Designing a minibinder against archaemetzincin

The target is archaemetzincin from Haloarcula marismortui.

Target sequence: MHVDIVPVGEVSAQVKREASDGLRSVYDCEVSMHEPQSIPAGAYDGDRDQYRAEEFIDLARRVGSGGKNIAITPKDLFYRRRNYVFGLAYLGGSGSVISTYRLQTSSDGGFSNRSAGEIFSQRVRKEVVHEVGHTLGLEHCDNKRCVMNFSPTVRQVDVKEVSLCGSCQRNVL

Starting binder sequence: MTFKTLEEVKKYFEKVSNGRVREHGLKKIKEHPEEIEKDMKELGKEKGSGVFNYEEIYKIVQPRI

Predicted complex (target, then binder):
């Protein structure tokens, strides 16, 4: 399996490394890092001060040449009627996106012994692995420690592992 | 191929060869038909047509957060 990472906007070297390392570690896949892309025209919604997640997925699919493409952006995303999303993917498809905007450590509750940088890095890995998991056909998992658990808050992201549980691993690996 | 109604969409998913895509598509249609019809109606207004191709339907049925 090959995954194309498409940075959109200003994406740090740290985020790029965490994304590629997370995917290689969990899925044992090849990863290509593409040149950064500009924010898609028409993605911005001025009333929300947010960006349409679907536009980033469409861009990643156009730039990537592999079967699996993931956009990474620092911009705040929304999808349909939700107030925000950390990411979006098409189940069993070729496209996905994650946003680092809300993964920042300002919402971690303040009780962790890990550094802010470590917490952020783990959140990036978990979200990238989660969305690529959807492109591989994985639904949400009821196991709260599985990376495929639905985690709409960073606290829920922090509880789960980066890895697939045994059931999810059997369904994709 | 084109679709006008959720029933046509359901019949297509019943014939999809990919078992995961079929199962999850049909599950979403069964459990959340009003959400899908609302999304189809909203897209129809945006495009000015009540006729949808497969890519449009796929983008309504298969997104996951």
């Amino acid at each position: 399996m090959h995954v194309d990472i498409v940075p959109v906007g200003e994406v740090s070297a740290q985020v790029k490394r965490e994304a590629s390392d997370g995917l290689r570690s969990v899925y044992d896949c090849e990863v290509s890092m593409h040149e950064p892309q500009s924010i898609p025209a028409g993605a911005y919604d001025g009333d929300r001060d947010q960006y349409r997640a679907e536009e980033f997925i469409d861009l990643a699919r156009r730039v990537g040449s592999g079967g699996k493409n993931i956009a990474i952006t620092p911009k705040d995303l929304f999808y349909r009627r939700r107030n925000y999303v950390f990411g979006l993917a098409y189940l069993g498809g070729s496209g996905s996106v994650i946003s680092t905007y809300r993964l920042q450590t300002s919402s971690d509750g303040g009780f962790s012994n890990r550094s802010a940088g470590e917490i952020f890095s783990q959140r990036v890995r978990k979200e990238v692995v989660h969305e690529v998991g959807h492109t591989l056909g994985l639904e949400h998992c009821d196991n709260k420690r599985c990376v495929m658990n639905f985690s709409p808050t960073v606290r829920q992201v922090d509880v789960k592992e980066v890895s697939l549980c045994g059931s999810c691993q059997r369904n994709v690996l | 191929m084109t679709f006008k109604t959720l029933e046509e969409v359901k019949k297509y998913f019943e014939k999809v060869s990919n078992g995961r895509v079929r199962e999850h598509g049909l599950k979403k249609i069964k459990e959340h038909p009003e959400e899908i019809e609302k999304d189809m109606k909203e897209l129809g207004k945006e495009k000015g047509s009540g006729v949808f191709n497969y890519e449009e339907i796929y983008k309504i049925v298969q997104p996951r957060i």

All structures here are computed, and so is every verdict on whether a mutation strengthens, weakens or maintains binding; nothing is measured.

Problem 1. In the starting binder, His24 lies against target Leu91 and hydrogen-bonds to Glu139. Binder Lys59 forms a salt bridge with target Asp58 and rests on Tyr90, while the binder's terminal Ile65 nestles among target Tyr79, Arg82, Val85 and Phe150. What do p.His24Lys, p.Lys59Tyr and p.Ile65His do together?

Solution. Predicted affinity decreases sharply, and the starting sequence remains the working design. The mutant cannot be placed reliably on the target. Losing a salt bridge and putting a polar ring in a largely hydrophobic site could both contribute.

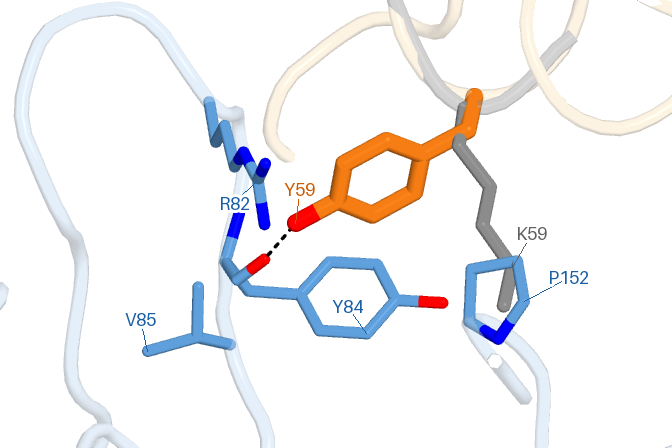
Close-up of p.Lys59Tyr, with the old binder overlaid on the new pose, the old side chain gray, the new one orange, and target Arg82, Tyr84, Val85 and Pro152 blue. In every panel, a dashed line is a polar contact in that particular model; the text goes by what most predictions agree on, which may be fewer bonds.

Problem 2. Binder Gln62, in helix 4, hydrogen-bonds backbone to backbone with target Leu91, which binder His24 also touches. How does a mutant with p.His24Asn and p.Gln62Ile fare?

Solution. It is a far poorer predicted binder and is set aside. With no trustworthy model of the complex, contacts cannot tell us which mutation is responsible.

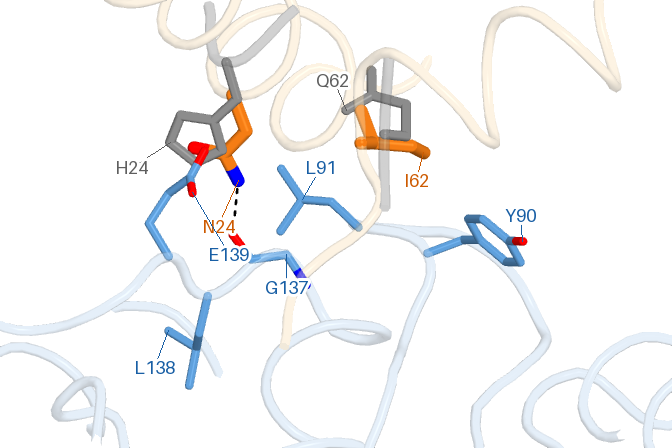
Mutations p.His24Asn and p.Gln62Ile with target Tyr90, Leu91, Gly137, Leu138 and Glu139.

Problem 3. Binder Leu43, in helix 3, has no stable partner on the target, Gln62 has its backbone bond, and Ile65 occupies the site around target Tyr79 and Val85. What follows from p.Leu43Thr, p.Gln62Phe and p.Ile65Phe?

Solution. The predicted effect is strongly positive, and all three enter the working design. Binder Thr43 hydrogen-bonds to target Arg80. Phe62 keeps the backbone bond and now also packs against target Leu91, while Phe65 exchanges target Phe150 for Leu88. A hydroxyl beside arginine and aromatic rings against leucines are plausible gains, though their shares cannot be separated.

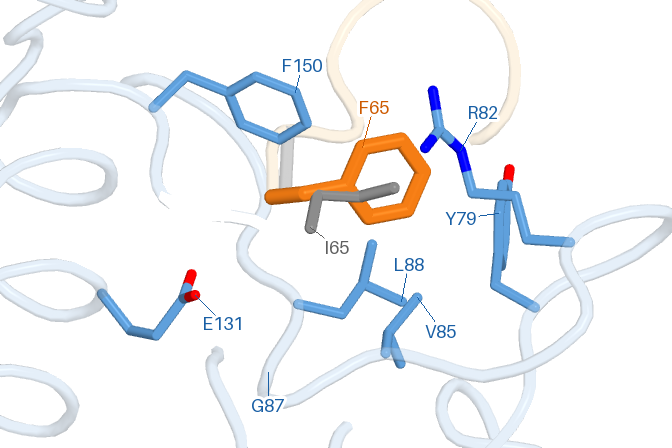
Mutation p.Ile65Phe among target Tyr79, Arg82, Val85, Leu88 and Phe150.

Problem 4. In binder helix 3, Glu35 only grazes target Arg81, while Lys38 presses against it despite their shared positive charge. What should we expect of p.Glu35Tyr with p.Lys38Gln?

Solution. The mutant underperforms in silico and is dropped. Gln38 still lies against target Arg81, and Tyr35 hardly reaches it, so the contacts explain little. Perhaps losing an acid near this arginine-rich loop outweighs any relief from repulsion.

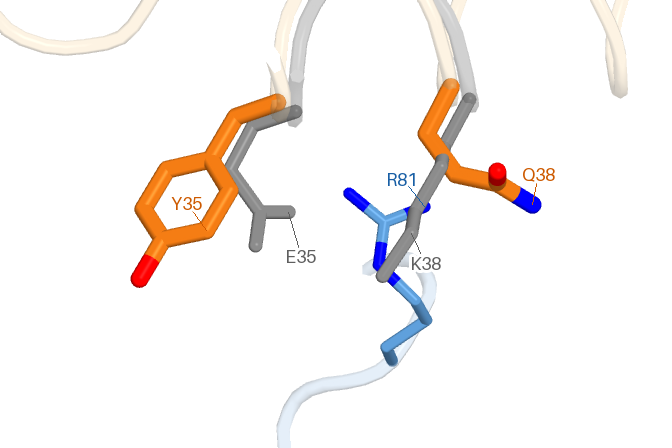
Mutations p.Lys38Gln and p.Glu35Tyr beside target Arg81.

Problem 5. In the working design, His24 of helix 2 touches target Leu91 and hydrogen-bonds to target Glu139 and the Gly137 backbone. What does p.His24Tyr do?

Solution. It is predicted to be deleterious, so histidine stays. Tyrosine still contacts target Leu91 and Glu139 but makes neither hydrogen bond. This suggests that the site rewards a well-placed donor, which the longer ring may be unable to offer.

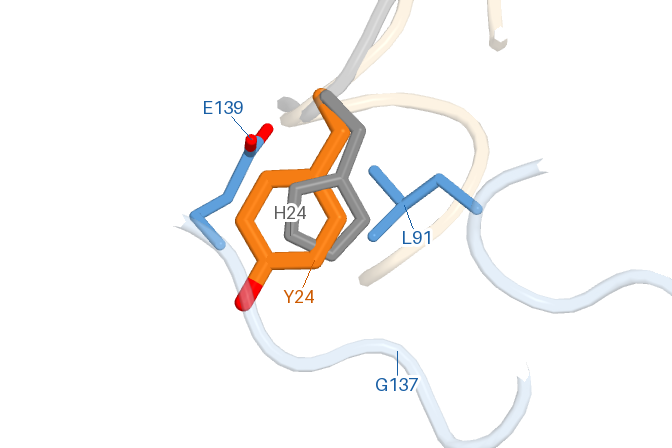
Mutation p.His24Tyr with target Leu91, Gly137 and Glu139.

Problem 6. Binder Lys38 still faces target Arg81, and Pro63, in the binder's tail, sits against target Tyr79 and Tyr90. How do p.Lys38Leu and p.Pro63Val change matters?

Solution. Predicted affinity increases, and both are carried forward. Leu38 keeps the contact with target Arg81 without the like charge, and Val63 adds target Leu88 to its neighbors, although binder Tyr58 leaves Tyr90. Reduced repulsion, fuller packing of the tail, or both may account for the gain.

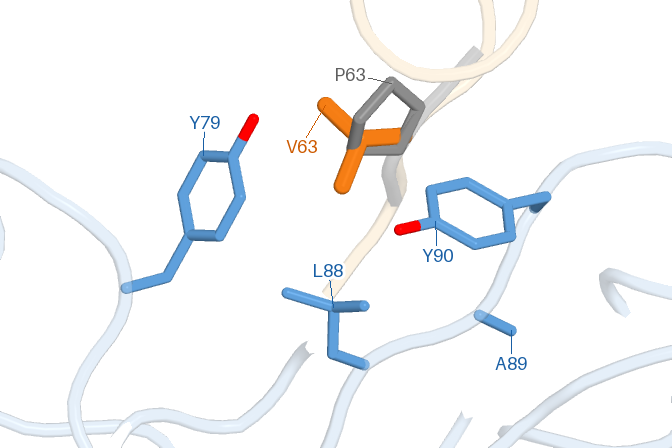
Mutation p.Pro63Val with target Tyr79, Leu88, Ala89 and Tyr90.

Problem 7. Binder His24 currently leans on target Leu91 and Glu139, hydrogen-bonding to the latter. What does p.His24Lys do by itself?

Solution. It is predicted to be neutral, and the working design is unchanged. Lysine keeps the contact with target Leu91 and bonds to the Gly137 backbone instead of Glu139. Unlike tyrosine, it retains a hydrogen bond here, which may be enough. This shifts suspicion in the first mutant toward the other two mutations, although the background differs.

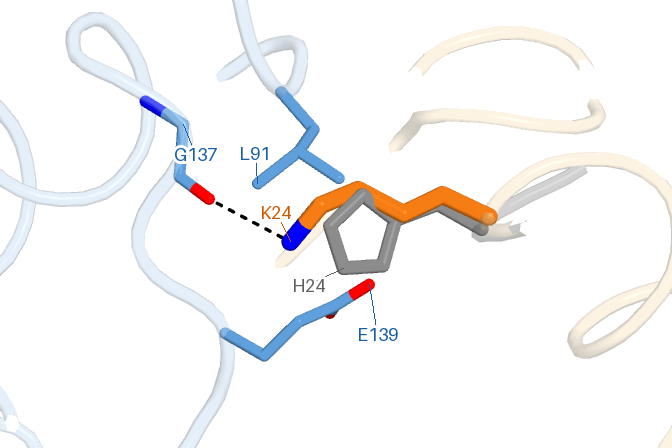
Mutation p.His24Lys with target Leu91, Gly137 and Glu139.

Problem 8. Binder Val63 touches target Tyr79, Leu88 and Tyr90. Binder Phe65 touches target Tyr79, Arg82, Val85 and Leu88, and its backbone bonds to His130, His134 and His140. What comes of p.Val63Ala with p.Phe65Ile?

Solution. Predicted affinity stays about the same, and neither is adopted. Ala63 loses target Leu88. Ile65 trades target Tyr79 for Phe150 and, of the histidine bonds, keeps only that to His130, while binder Tyr58 returns to target Tyr90. The tail seems to accept alternative hydrophobic arrangements, though opposing effects could also cancel.

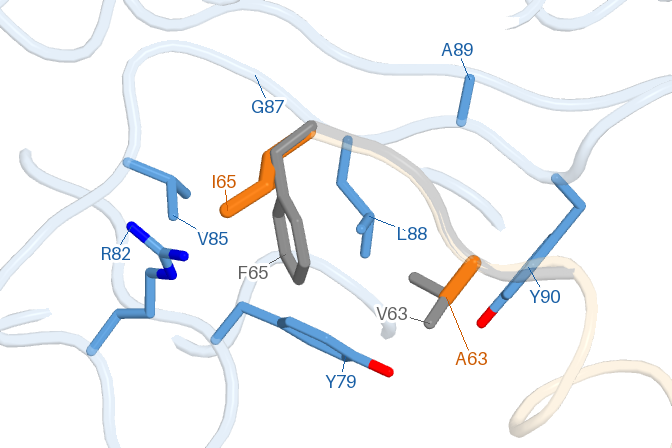
Mutations p.Phe65Ile and p.Val63Ala with target Tyr79, Arg82, Val85, Leu88 and Tyr90.

Problem 9. Binder Lys59, in helix 4, pairs with target Asp58 and rests on Tyr90, but also lies near the target's positive Arg61. What is the effect of p.Lys59Val?

Solution. The predicted effect is strongly negative, so lysine stays. No dependable bound arrangement emerges. Short, uncharged valine cannot form the salt bridge and is less suited to a helix, either of which may matter.

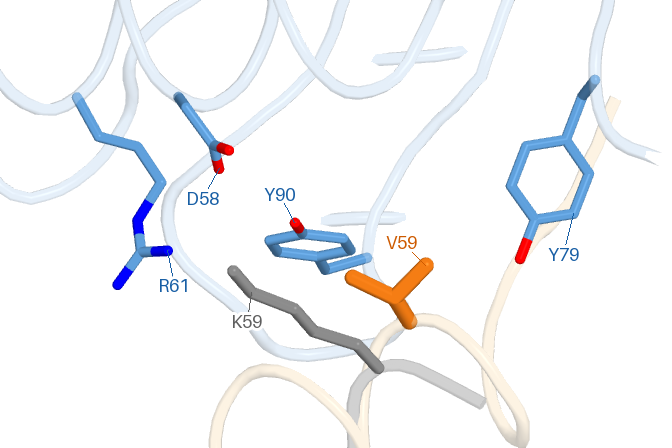
Mutation p.Lys59Val with target Asp58, Arg61, Tyr79 and Tyr90.

Problem 10. One helical turn away, binder Glu55 forms a salt bridge with target Arg61. What happens with p.Glu55Trp?

Solution. This mutant badly underperforms in silico and is discarded. Its position on the target is uncertain, leaving both the lost charge and the bulky indole ring as possible causes.

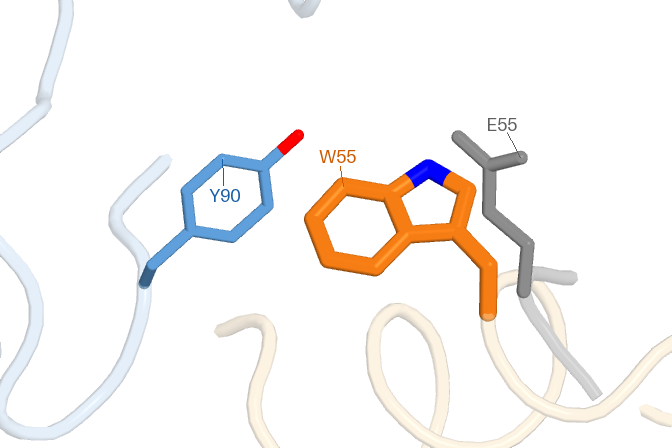
Mutation p.Glu55Trp near target Tyr90, with the old binder overlaid on the new pose.

Problem 11. Binder Ser17 lies in a loop and makes no lasting contact with the target. How does p.Ser17Pro compare?

Solution. The mutant is a slightly better predicted binder and becomes the working design. Proline does not engage the target either, so contacts do not explain the small gain. It may stiffen the loop.

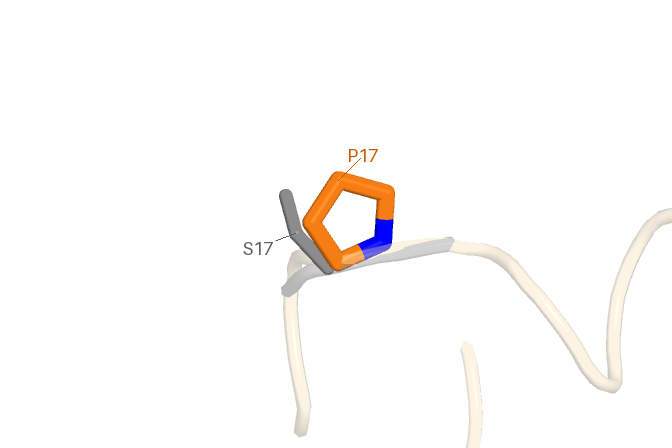
Mutation p.Ser17Pro, with no target residue near enough to draw.

Problem 12. In this working design, binder Glu55 only brushes target Arg61. What about p.Glu55Gln?

Solution. The predicted effect is negligible, and glutamate is retained. Gln55 has no consistent target partner. The charge therefore looks dispensable here, suggesting that tryptophan's trouble lies more in its bulk or hydrophobicity.

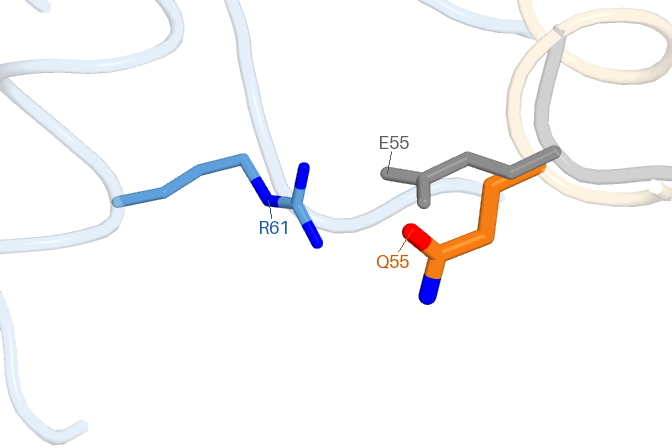
Mutation p.Glu55Gln beside target Arg61.

Problem 13. Binder Gly25, in helix 2, has no regular contact with the target. Binder Leu38 rests on target Arg81, and Val63 on target Tyr79, Leu88 and Tyr90. What do p.Gly25Ala, p.Leu38Ala and p.Val63Pro bring?

Solution. Predicted affinity decreases, and none is kept. Ala25 likewise finds no partner, Ala38 scarcely reaches target Arg81, and Pro63 gives up target Leu88. Binder Glu35 also loses a salt bridge to target Arg82. Thinner packing is a likely cause, but the Ala63 mutant tolerates losing that same Leu88 contact, so this loss alone may not explain it.

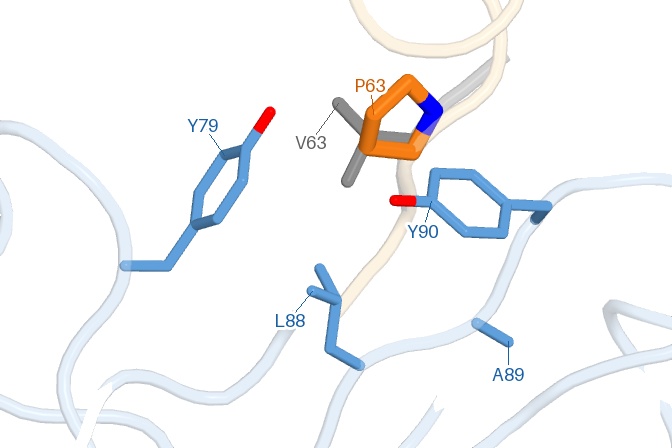
Mutation p.Val63Pro with target Tyr79, Leu88, Ala89 and Tyr90.

Problem 14. Binder Arg20, in helix 2, lies against target Leu173, and binder Lys59 still engages target Asp58 and Tyr90. Where do p.Arg20Gln and p.Lys59Met lead?

Solution. The pair is predicted to be deleterious and is not adopted. Gln20 loses its hold on the target, while Met59 keeps target Tyr90 but lacks the salt bridge. Either could be responsible, yet every mutant that replaces Lys59 fares worse, which fits a role for its pairing with target Asp58.

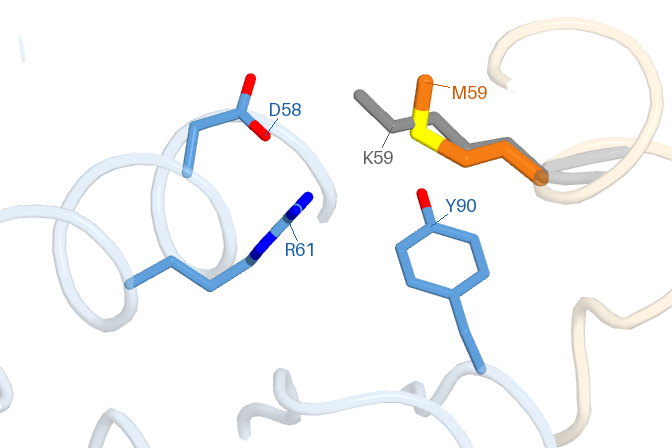
Mutation p.Lys59Met with target Asp58, Arg61 and Tyr90.

The best design overall is the mutant of Problem 11, a far better predicted binder than the start, with a confidently modelled interface. It carries p.Ser17Pro, p.Lys38Leu, p.Leu43Thr, p.Gln62Phe, p.Pro63Val and p.Ile65Phe.

Final binder sequence: MTFKTLEEVKKYFEKVPNGRVREHGLKKIKEHPEEIELDMKETGKEKGSGVFNYEEIYKIVFVRF

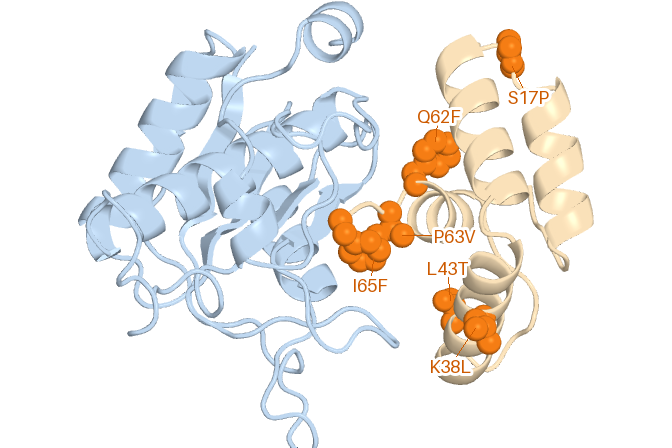
The whole final complex, with the target pale blue, the binder pale orange and side chains that differ from the start as orange spheres.

What, then, does this target want? The predictions favor a binder whose C-terminal stretch runs along a target strand, with the backbones of binder Phe62 and Arg64 bonded to target Leu91 and Ala89, and the Arg64 side chain paired with target Glu139. They favor hydrophobic side chains at binder positions 62, 63 and 65, here Phe, Val and Phe, with some latitude at the latter two. Hydrophobicity alone is no guarantee, as the mutant containing Ile62 shows.

Opposite target Arg80, Arg81 and Arg82, the favored helix offers acids at 35, 39, 42 and 46, a hydroxyl at 43 and leucine at 38, although none of these is tested alone. Elsewhere on the binder, the predictions favor lysine at 59, a well-placed hydrogen-bond donor such as histidine or lysine at 24 and, slightly, proline at 17. They argue against tyrosine at 24, tryptophan at 55 and giving up Lys59.